Student: How does a nanobody grip a surface where greasy side chains sit among small polar residues and exposed backbone? The target is a MaoC-like domain-containing protein.

Target sequence: MTITYDSVSVGDALPPHTSAPISRHTLALYCGASGDHNPIHVDSDFARSSGMPDVFAHGMLSMAFLAQLLTKWVPQEQIRHWGVRFTSITPVQVKVQCTGKVIEKFEADGERRVRLEITAATDKGQQTLAGDAIVALP

Starting nanobody: EVQLVESGGGLVQAGESLRLSCAASGSISDADLVGWYRQPPGKQREGVAAILSYDILYYAESVKGRFAISKANAKNTVYLQMNSLRPEDTAVYYCKVLRNYRLYWGQGTQVTVSS

The two are predicted to dock like this:
């Protein structure tokens, strides 16, 4: 089913997206695959000696979960812009709960678009990412 | 190579405030973590506060709402504002920096809070 401009209204929520708990195994695999080898994300002894309670997700990994909110909603080629700021760490073993809301409908460059407010939070209620996206809708 | 020098420690009464400073010999603007540990008498070292990548702030639960961490990148300096001090905040406070996958810390500054 194609999401259309006329089918959405300001205030509409996107279907939410929730990750599995972020395992230590996931962090180890992401460390290798991403090339972000910072031991603070994978070595609990190092993380604690740095003053953190335990390892936590790479920033880019936490962004990837929020990106899935968008790509599950529309084809990737319809995403015109998205960006986030980081508000807190994403601890190991939490679920990442991603939500989005239509905050504006507009036209630009001959194209009908929506602006979204997008947010990631842990299953303990702590916000980890806050951002926005612009998506083209037919 | 980063050298860190803490200052601002001392003896204070419960309820008072104290501000710690940490001067770094090199740039801290690209550090993955700048922050503060403390080692209370007879206890293990514990994290207090940190500024992480993307300017994320972290505070230990025991200090949240009372302590504030900040940094001045132009001065290569990290600060810890400690308000509403309690006797259990008594510890040696260490500045720390994580840069290029290495941890650096100073020799510490003593904070003593009397009742």
């Amino acid at each position: 089913m194609t999401i259309t401009y006329d089918s959405v209204s300001v205030g509409d929520a996107l279907p939410p997206h929730t990750s599995a708990p972020i395992s230590r195994h996931t962090l180890a695999l992401y460390c290798g695959a991403s090339g972000d080898h910072n031991p603070i994300h994978v070595d609990s002894d190092f993380a604690r000696s740095s003053g953190m309670p335990d390892v936590f997700a790479h920033g880019m990994l936490s962004m990837a979960f929020l990106a899935q909110l968008l790509t599950k909603w529309v084809p990737q080629e319809q995403i015109r812009h998205w960006g986030v700021r980081f508000t807190s760490i994403t601890p190991v073993q939490v679920k990442v709960q991603c939500t989005g809301k239509v905050i504006e409908k507009f036209e630009a460059d001959g194209e009908r678009r929506v602006r979204l407010e997008i947010t990631a939070a842990t299953d303990k209620g702590q916000q980890t990412l806050a951002g926005d996206a612009i998506v083209a809708l037919p | 190579e980063v050298q860190l020098v803490e200052s601002g420690g001392g003896l204070v009464q419960a309820g008072e405030s104290l501000r710690l400073s940490c001067a770094a010999s090199g740039s801290i603007s690209d550090a993955d973590l700048v922050g503060w540990y403390r080692q209370p008498p007879g206890k293990q070292r514990e994290g207090v506060a940190a500024i992480l990548s993307y300017d994320i702030l972290y505070y230990a639960e025991s200090v949240k709402g009372r302590f504030a961490i900040s940094k001045a990148n132009a001065k290569n300096t990290v600060y810890l504002q400690m308000n509403s001090l309690r006797p259990e905040d008594t510890a040696v406070y260490y500045c720390k920096v994580l840069r290029n996958y290495r941890l650096y810390w100073g020799q510490g500054t003593q904070v003593t809070v009397s009742s």

Tutor: It has to cover the greasy parts without leaving polar groups buried and unpaired. All structures and binding outcomes here are computed, not measured. Numbering runs sequentially along each chain, without an antibody scheme.

Student: In the binder, Tyr54 packs against target Gly59 and Phe86, and Leu103 against target Phe46, Ser49 and Ser50. Does changing Tyr54 to Val and Leu103 to Ser strengthen binding?

Tutor: No, predicted binding weakens greatly, and no reliable pose emerges. Both side chains shrink, probably costing packing, but their effects can't be separated.

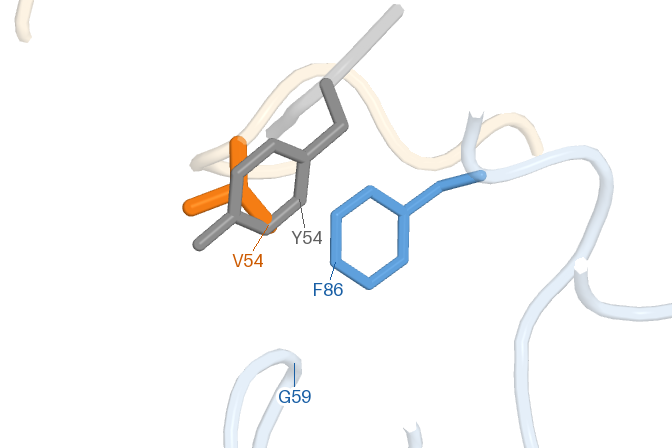
Tyr54 to Val near target Gly59 and Phe86, with the old side chain gray, the new one orange and target residues blue. Each close-up shows one of several predicted models, with close polar atoms joined by dashes; the discussion ignores those that don't recur across predictions.

Student: Binder Asp32 hydrogen-bonds to target Asn38. Would binding be better or worse after Asp32 to Phe?

Tutor: Better, the prediction says. The ring gives up that bond and lies against target Ile40 and Phe56, so covering this greasy patch seems worth more. This variant becomes the parent sequence, our basis for comparison.

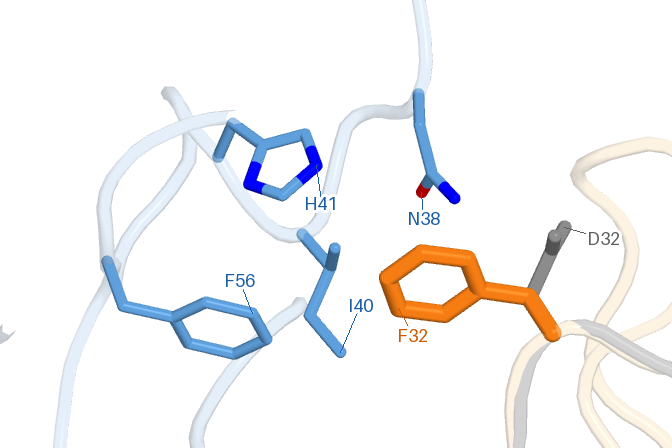
Asp32 to Phe, with target Asn38, Ile40, His41 and Phe56.

Student: Binder Tyr58 rests on target Met52 and Pro53. Evaluate the effect of Tyr58 to Trp on affinity.

Tutor: Predicted affinity falls sharply. The larger ring may be hard to accommodate in this sequence, though without a trustworthy pose that is a guess.

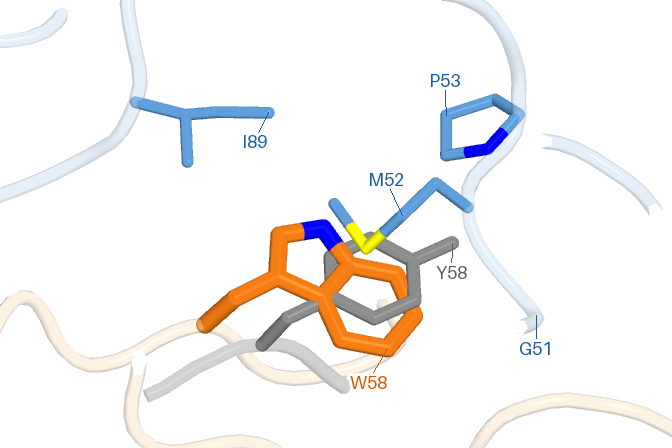
Tyr58 to Trp, with target Met52, Pro53 and Ile89.

Student: Binder Lys96 touches target Ser49 and Ser50, hydrogen-bonding to the Ser49 backbone. Does Lys96 to Asn bring stronger binding?

Tutor: Yes, stronger binding is predicted. Asn bonds to the backbone of target Ser50, and binder Trp105 settles against target Ser49. A short, neutral amide probably costs less to bury than a charge. The parent sequence now includes it.

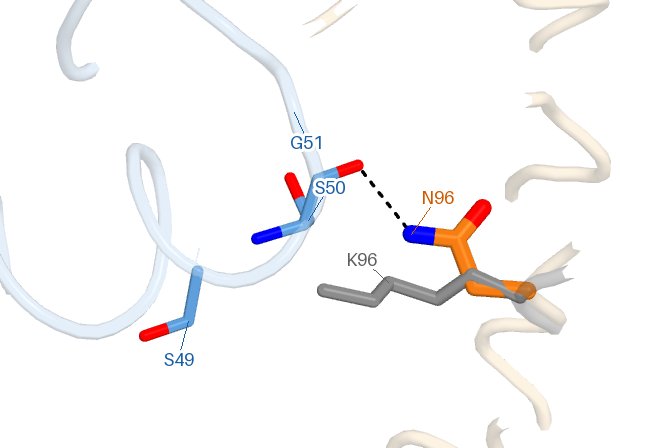
Lys96 to Asn, with target Ser49, Ser50 and Gly51.

Student: So binder Phe32 covers target Ile40 and Phe56, and Asn96 bonds to target Ser50. Better or worse after Phe32 to Glu and Asn96 to Lys?

Tutor: Much worse, in the model. Glu only grazes target Asn38, and Lys returns to the target's Ser49 backbone. Both earlier gains are removed, so each change probably contributes.

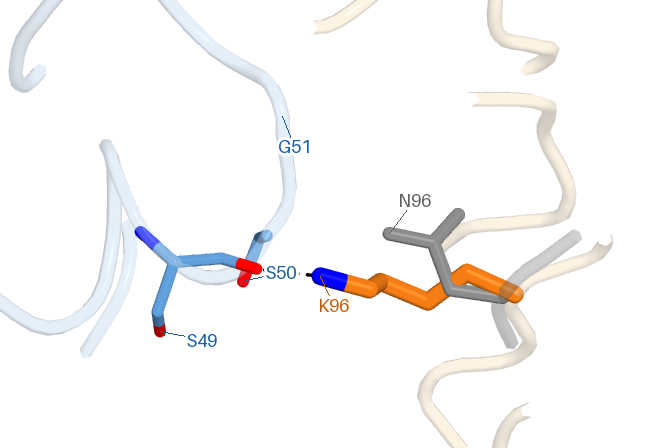
Asn96 to Lys, with target Ser49, Ser50 and Gly51.

Student: Evaluate Tyr58 to Asn with Leu103 to Val. The tyrosine sits on target Met52 and Pro53, the leucine on target Phe46, Ser49 and Ser50.

Tutor: Computed affinity drops steeply. Asn keeps only target Met52, and Val only target Phe46. Binder Tyr101 also loses its hydrogen bond to the target's His37 backbone, and binder Trp105 leaves target Ser49. The shorter pair seems to cover too little.

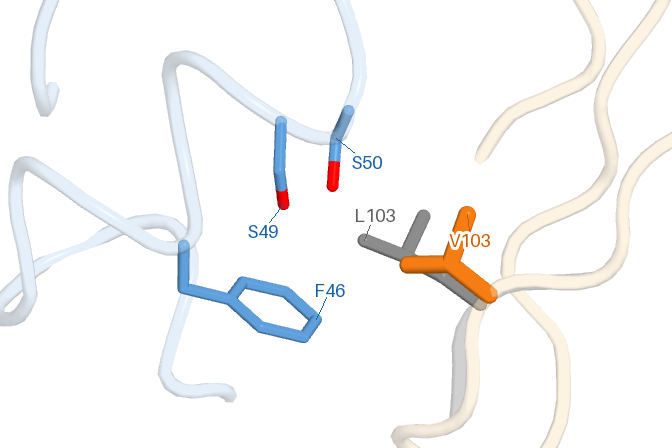
Leu103 to Val, with target Phe46, Ser49 and Ser50.

Student: Binder Leu52 nestles against target Met52 and Phe56. Does Leu52 to Phe tighten binding?

Tutor: No, binding is expected to weaken. Phe keeps both partners and reaches target Ile89, but binder Leu33 loses target Met52. The ring may disturb the packing next door.

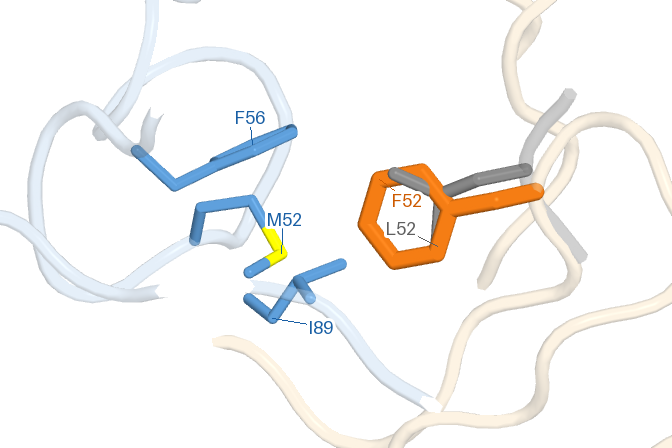
Leu52 to Phe, with target Met52, Phe56 and Ile89.

Student: Binder Tyr54 now touches just target Phe86. Would Tyr54 to His bind better or worse?

Tutor: Neither, predicted binding is similar. His also packs on target Phe86, suggesting that a smaller ring suffices. The parent sequence keeps Tyr.

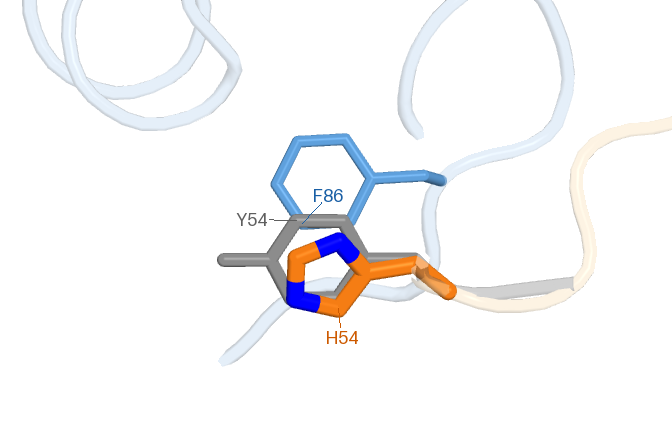
Tyr54 to His, with target Phe86.

Student: Evaluate Leu52 to Gly with Asn96 to Lys, replacing the leucine on target Met52 and Phe56 and the amide bonded to target Ser50.

Tutor: Predicted affinity decreases greatly, with no dependable pose. Gly presumably leaves a hole, but Lys already looked less suitable than Asn, so neither takes sole blame.

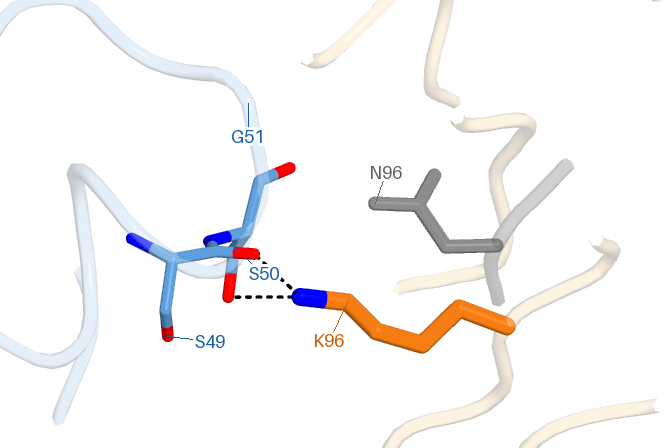
Asn96 to Lys, with target Ser49, Ser50 and Gly51.

Student: Binder Ser53 has no lasting target contact, while Tyr58 lies on target Met52 and Pro53. Does Ser53 to Glu with Tyr58 to Trp improve binding?

Tutor: Yes, the model favors it, and both enter the parent sequence. Trp covers the same partners, Glu makes no stable contact, and binder Phe32 adds target His41. Trp58 fared badly before, without Glu53 or Asn96, so context apparently matters. The contacts don't explain the reversal.

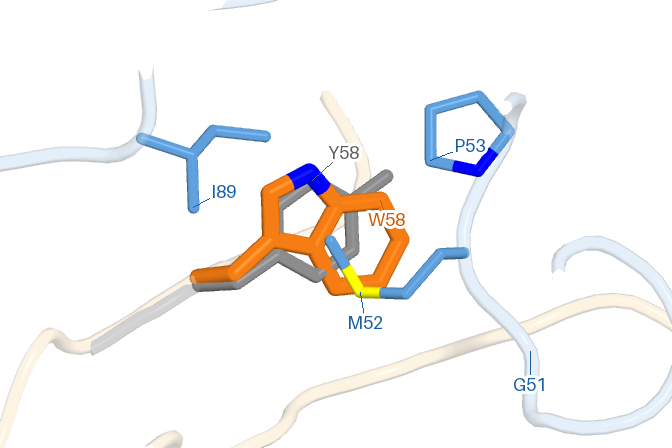
Tyr58 to Trp, with target Met52, Pro53 and Ile89.

Student: Binder Leu103 spans target Phe46, Ser49 and Ser50. Better or worse after Leu103 to Glu?

Tutor: Worse, according to the prediction. Glu retains all those partners and hydrogen-bonds to both serines. Those bonds probably don't repay the cost of stripping water from a charge beside the target's Phe46.

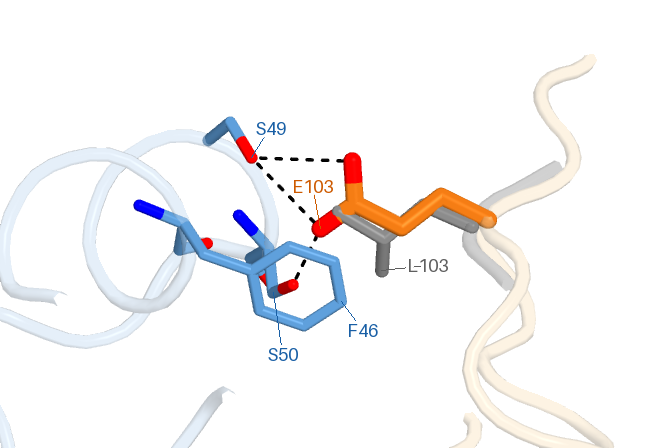
Leu103 to Glu, with target Phe46, Ser49 and Ser50.

Student: Evaluate Leu52 to Tyr, at the binder position touching target Met52 and Phe56.

Tutor: Modelled affinity falls a long way. Tyr holds target Phe56 but loses Met52, and binder Phe32 shifts from target His41 to Asn38. As with Phe, a ring seems to fit poorly, and the hydroxyl may add to the problem.

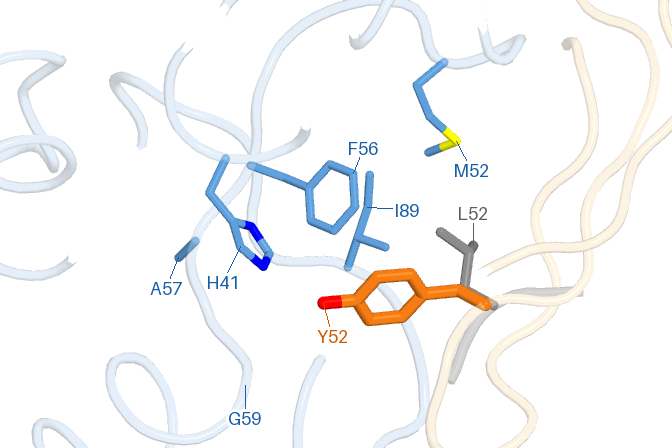
Leu52 to Tyr, with target His41, Met52, Phe56 and Ile89.

Student: Binder Trp58 covers target Met52 and Pro53. Binder Tyr101 packs along target His37, Asn38 and Pro39, bonding to the His37 backbone. Does Trp58 to Ala with Tyr101 to Asn strengthen binding?

Tutor: No, far weaker binding is predicted. Ala scarcely reaches target Met52, and Asn keeps only target Pro39. Lost packing is the likely cause, though I can't divide it between them.

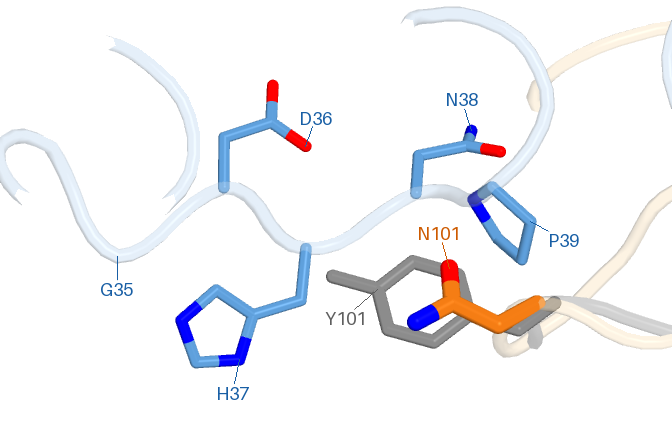
Tyr101 to Asn, with target His37, Asn38 and Pro39.

Student: Binder Ile56 touches target Phe86 and Ser88. Better or worse after Ile56 to Val with Tyr101 to Lys, replacing that same tyrosine along target His37 to Pro39?

Tutor: Neither, it should be similar by prediction, and the parent sequence stays. Val keeps both partners and adds target Thr87, while Lys touches only target Pro39. Unless Val compensates, the tyrosine's bond is dispensable, which hints that losing Trp58 mattered more in the previous variant.

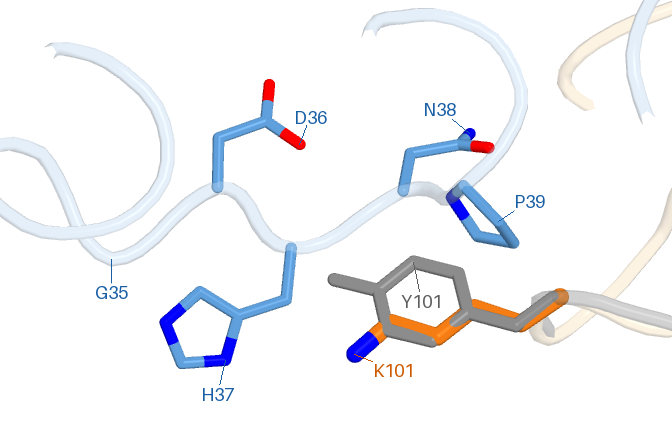
Tyr101 to Lys, with target His37, Asn38 and Pro39.

Student: Binder Leu98 packs on target Ile40 and Phe46. Evaluate Leu98 to Glu.

Tutor: There is no discernible effect on predicted affinity, and Leu is retained. Glu stays on target Phe46 and trades Ile40 for a hydrogen bond to target Asn38, apparently an even exchange.

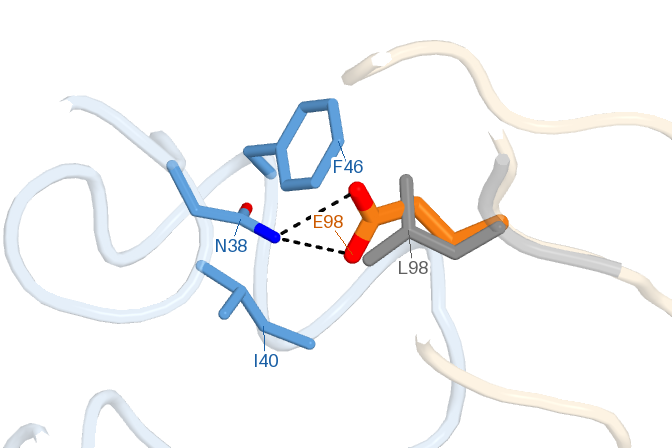
Leu98 to Glu, with target Asn38, Ile40 and Phe46.

Student: Does Leu52 to Ser, replacing the binder's contact with target Met52 and Phe56, give stronger binding?

Tutor: No, computed binding weakens greatly. Ser leaves both and merely brushes target Ile89. Binder Glu53 also ends up near target Asp36, a like charge. Ser is probably too small and polar to fill the space, letting the interface shift.

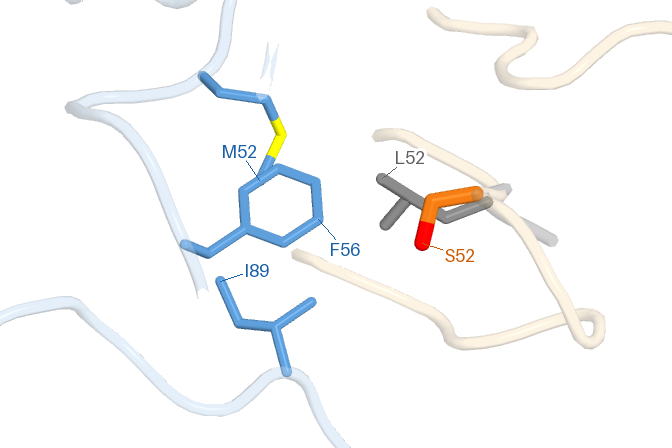
Leu52 to Ser, with target Met52, Phe56 and Ile89.

Student: Would Leu98 to Arg, at the binder position on target Ile40 and Phe46, bind better or worse?

Tutor: Far worse, in the prediction. Arg keeps target Phe46 and bonds to Ser49 and Ser50, but binder Phe32 slips off target His41 and Phe56, and binder Tyr101 loses its backbone bond. Since Glu is tolerated, Arg's length or positive charge seems a likelier cause than polarity itself.

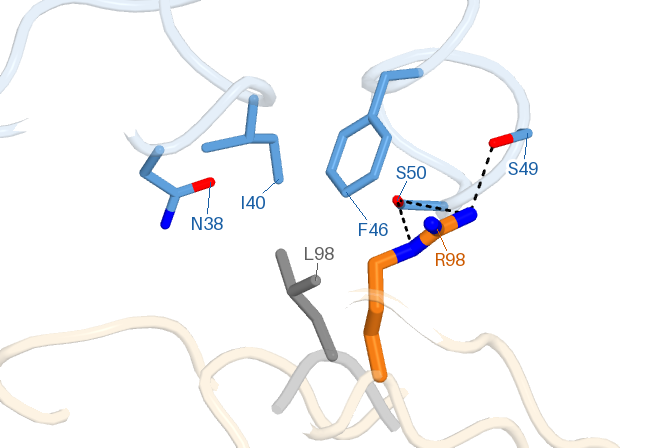
Leu98 to Arg, with target Ile40, Phe46, Ser49 and Ser50.

Student: Which design comes out best overall?

Tutor: The one carrying Asp32 to Phe, Ser53 to Glu, Tyr58 to Trp and Lys96 to Asn. It is predicted to bind far better than the start, with a confidently modelled interface.

Final sequence: EVQLVESGGGLVQAGESLRLSCAASGSISDAFLVGWYRQPPGKQREGVAAILEYDILWYAESVKGRFAISKANAKNTVYLQMNSLRPEDTAVYYCNVLRNYRLYWGQGTQVTVSS

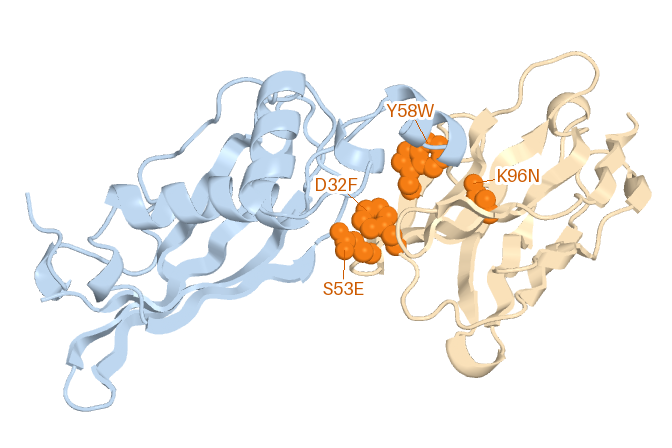
The final complex, with the target pale blue, the binder pale orange and side chains that differ from the start as orange spheres.

Student: What does this target want from a binder?

Tutor: The predictions favor well-fitted hydrophobic packing: binder Phe32 over target Ile40, His41 and Phe56, binder Leu52 against target Met52 and Phe56, and binder Leu103 on target Phe46. They favor an aromatic at binder position 58 over target Met52 and Pro53, with Trp helping only in company with Glu53 and Asn96. That short, neutral Asn suits the target's Ser50 backbone.

Other binder positions look more forgiving: 54 takes Tyr or His, 98 takes Leu or Glu, and Val56 with Lys101 is tolerated as a pair. The predictions argue against rings or tiny residues at binder position 52, Lys at 96, Arg at 98, Glu at 103, and probably small side chains at 58 and 103. At this site, extra hydrogen bonds are no guarantee of better predicted binding.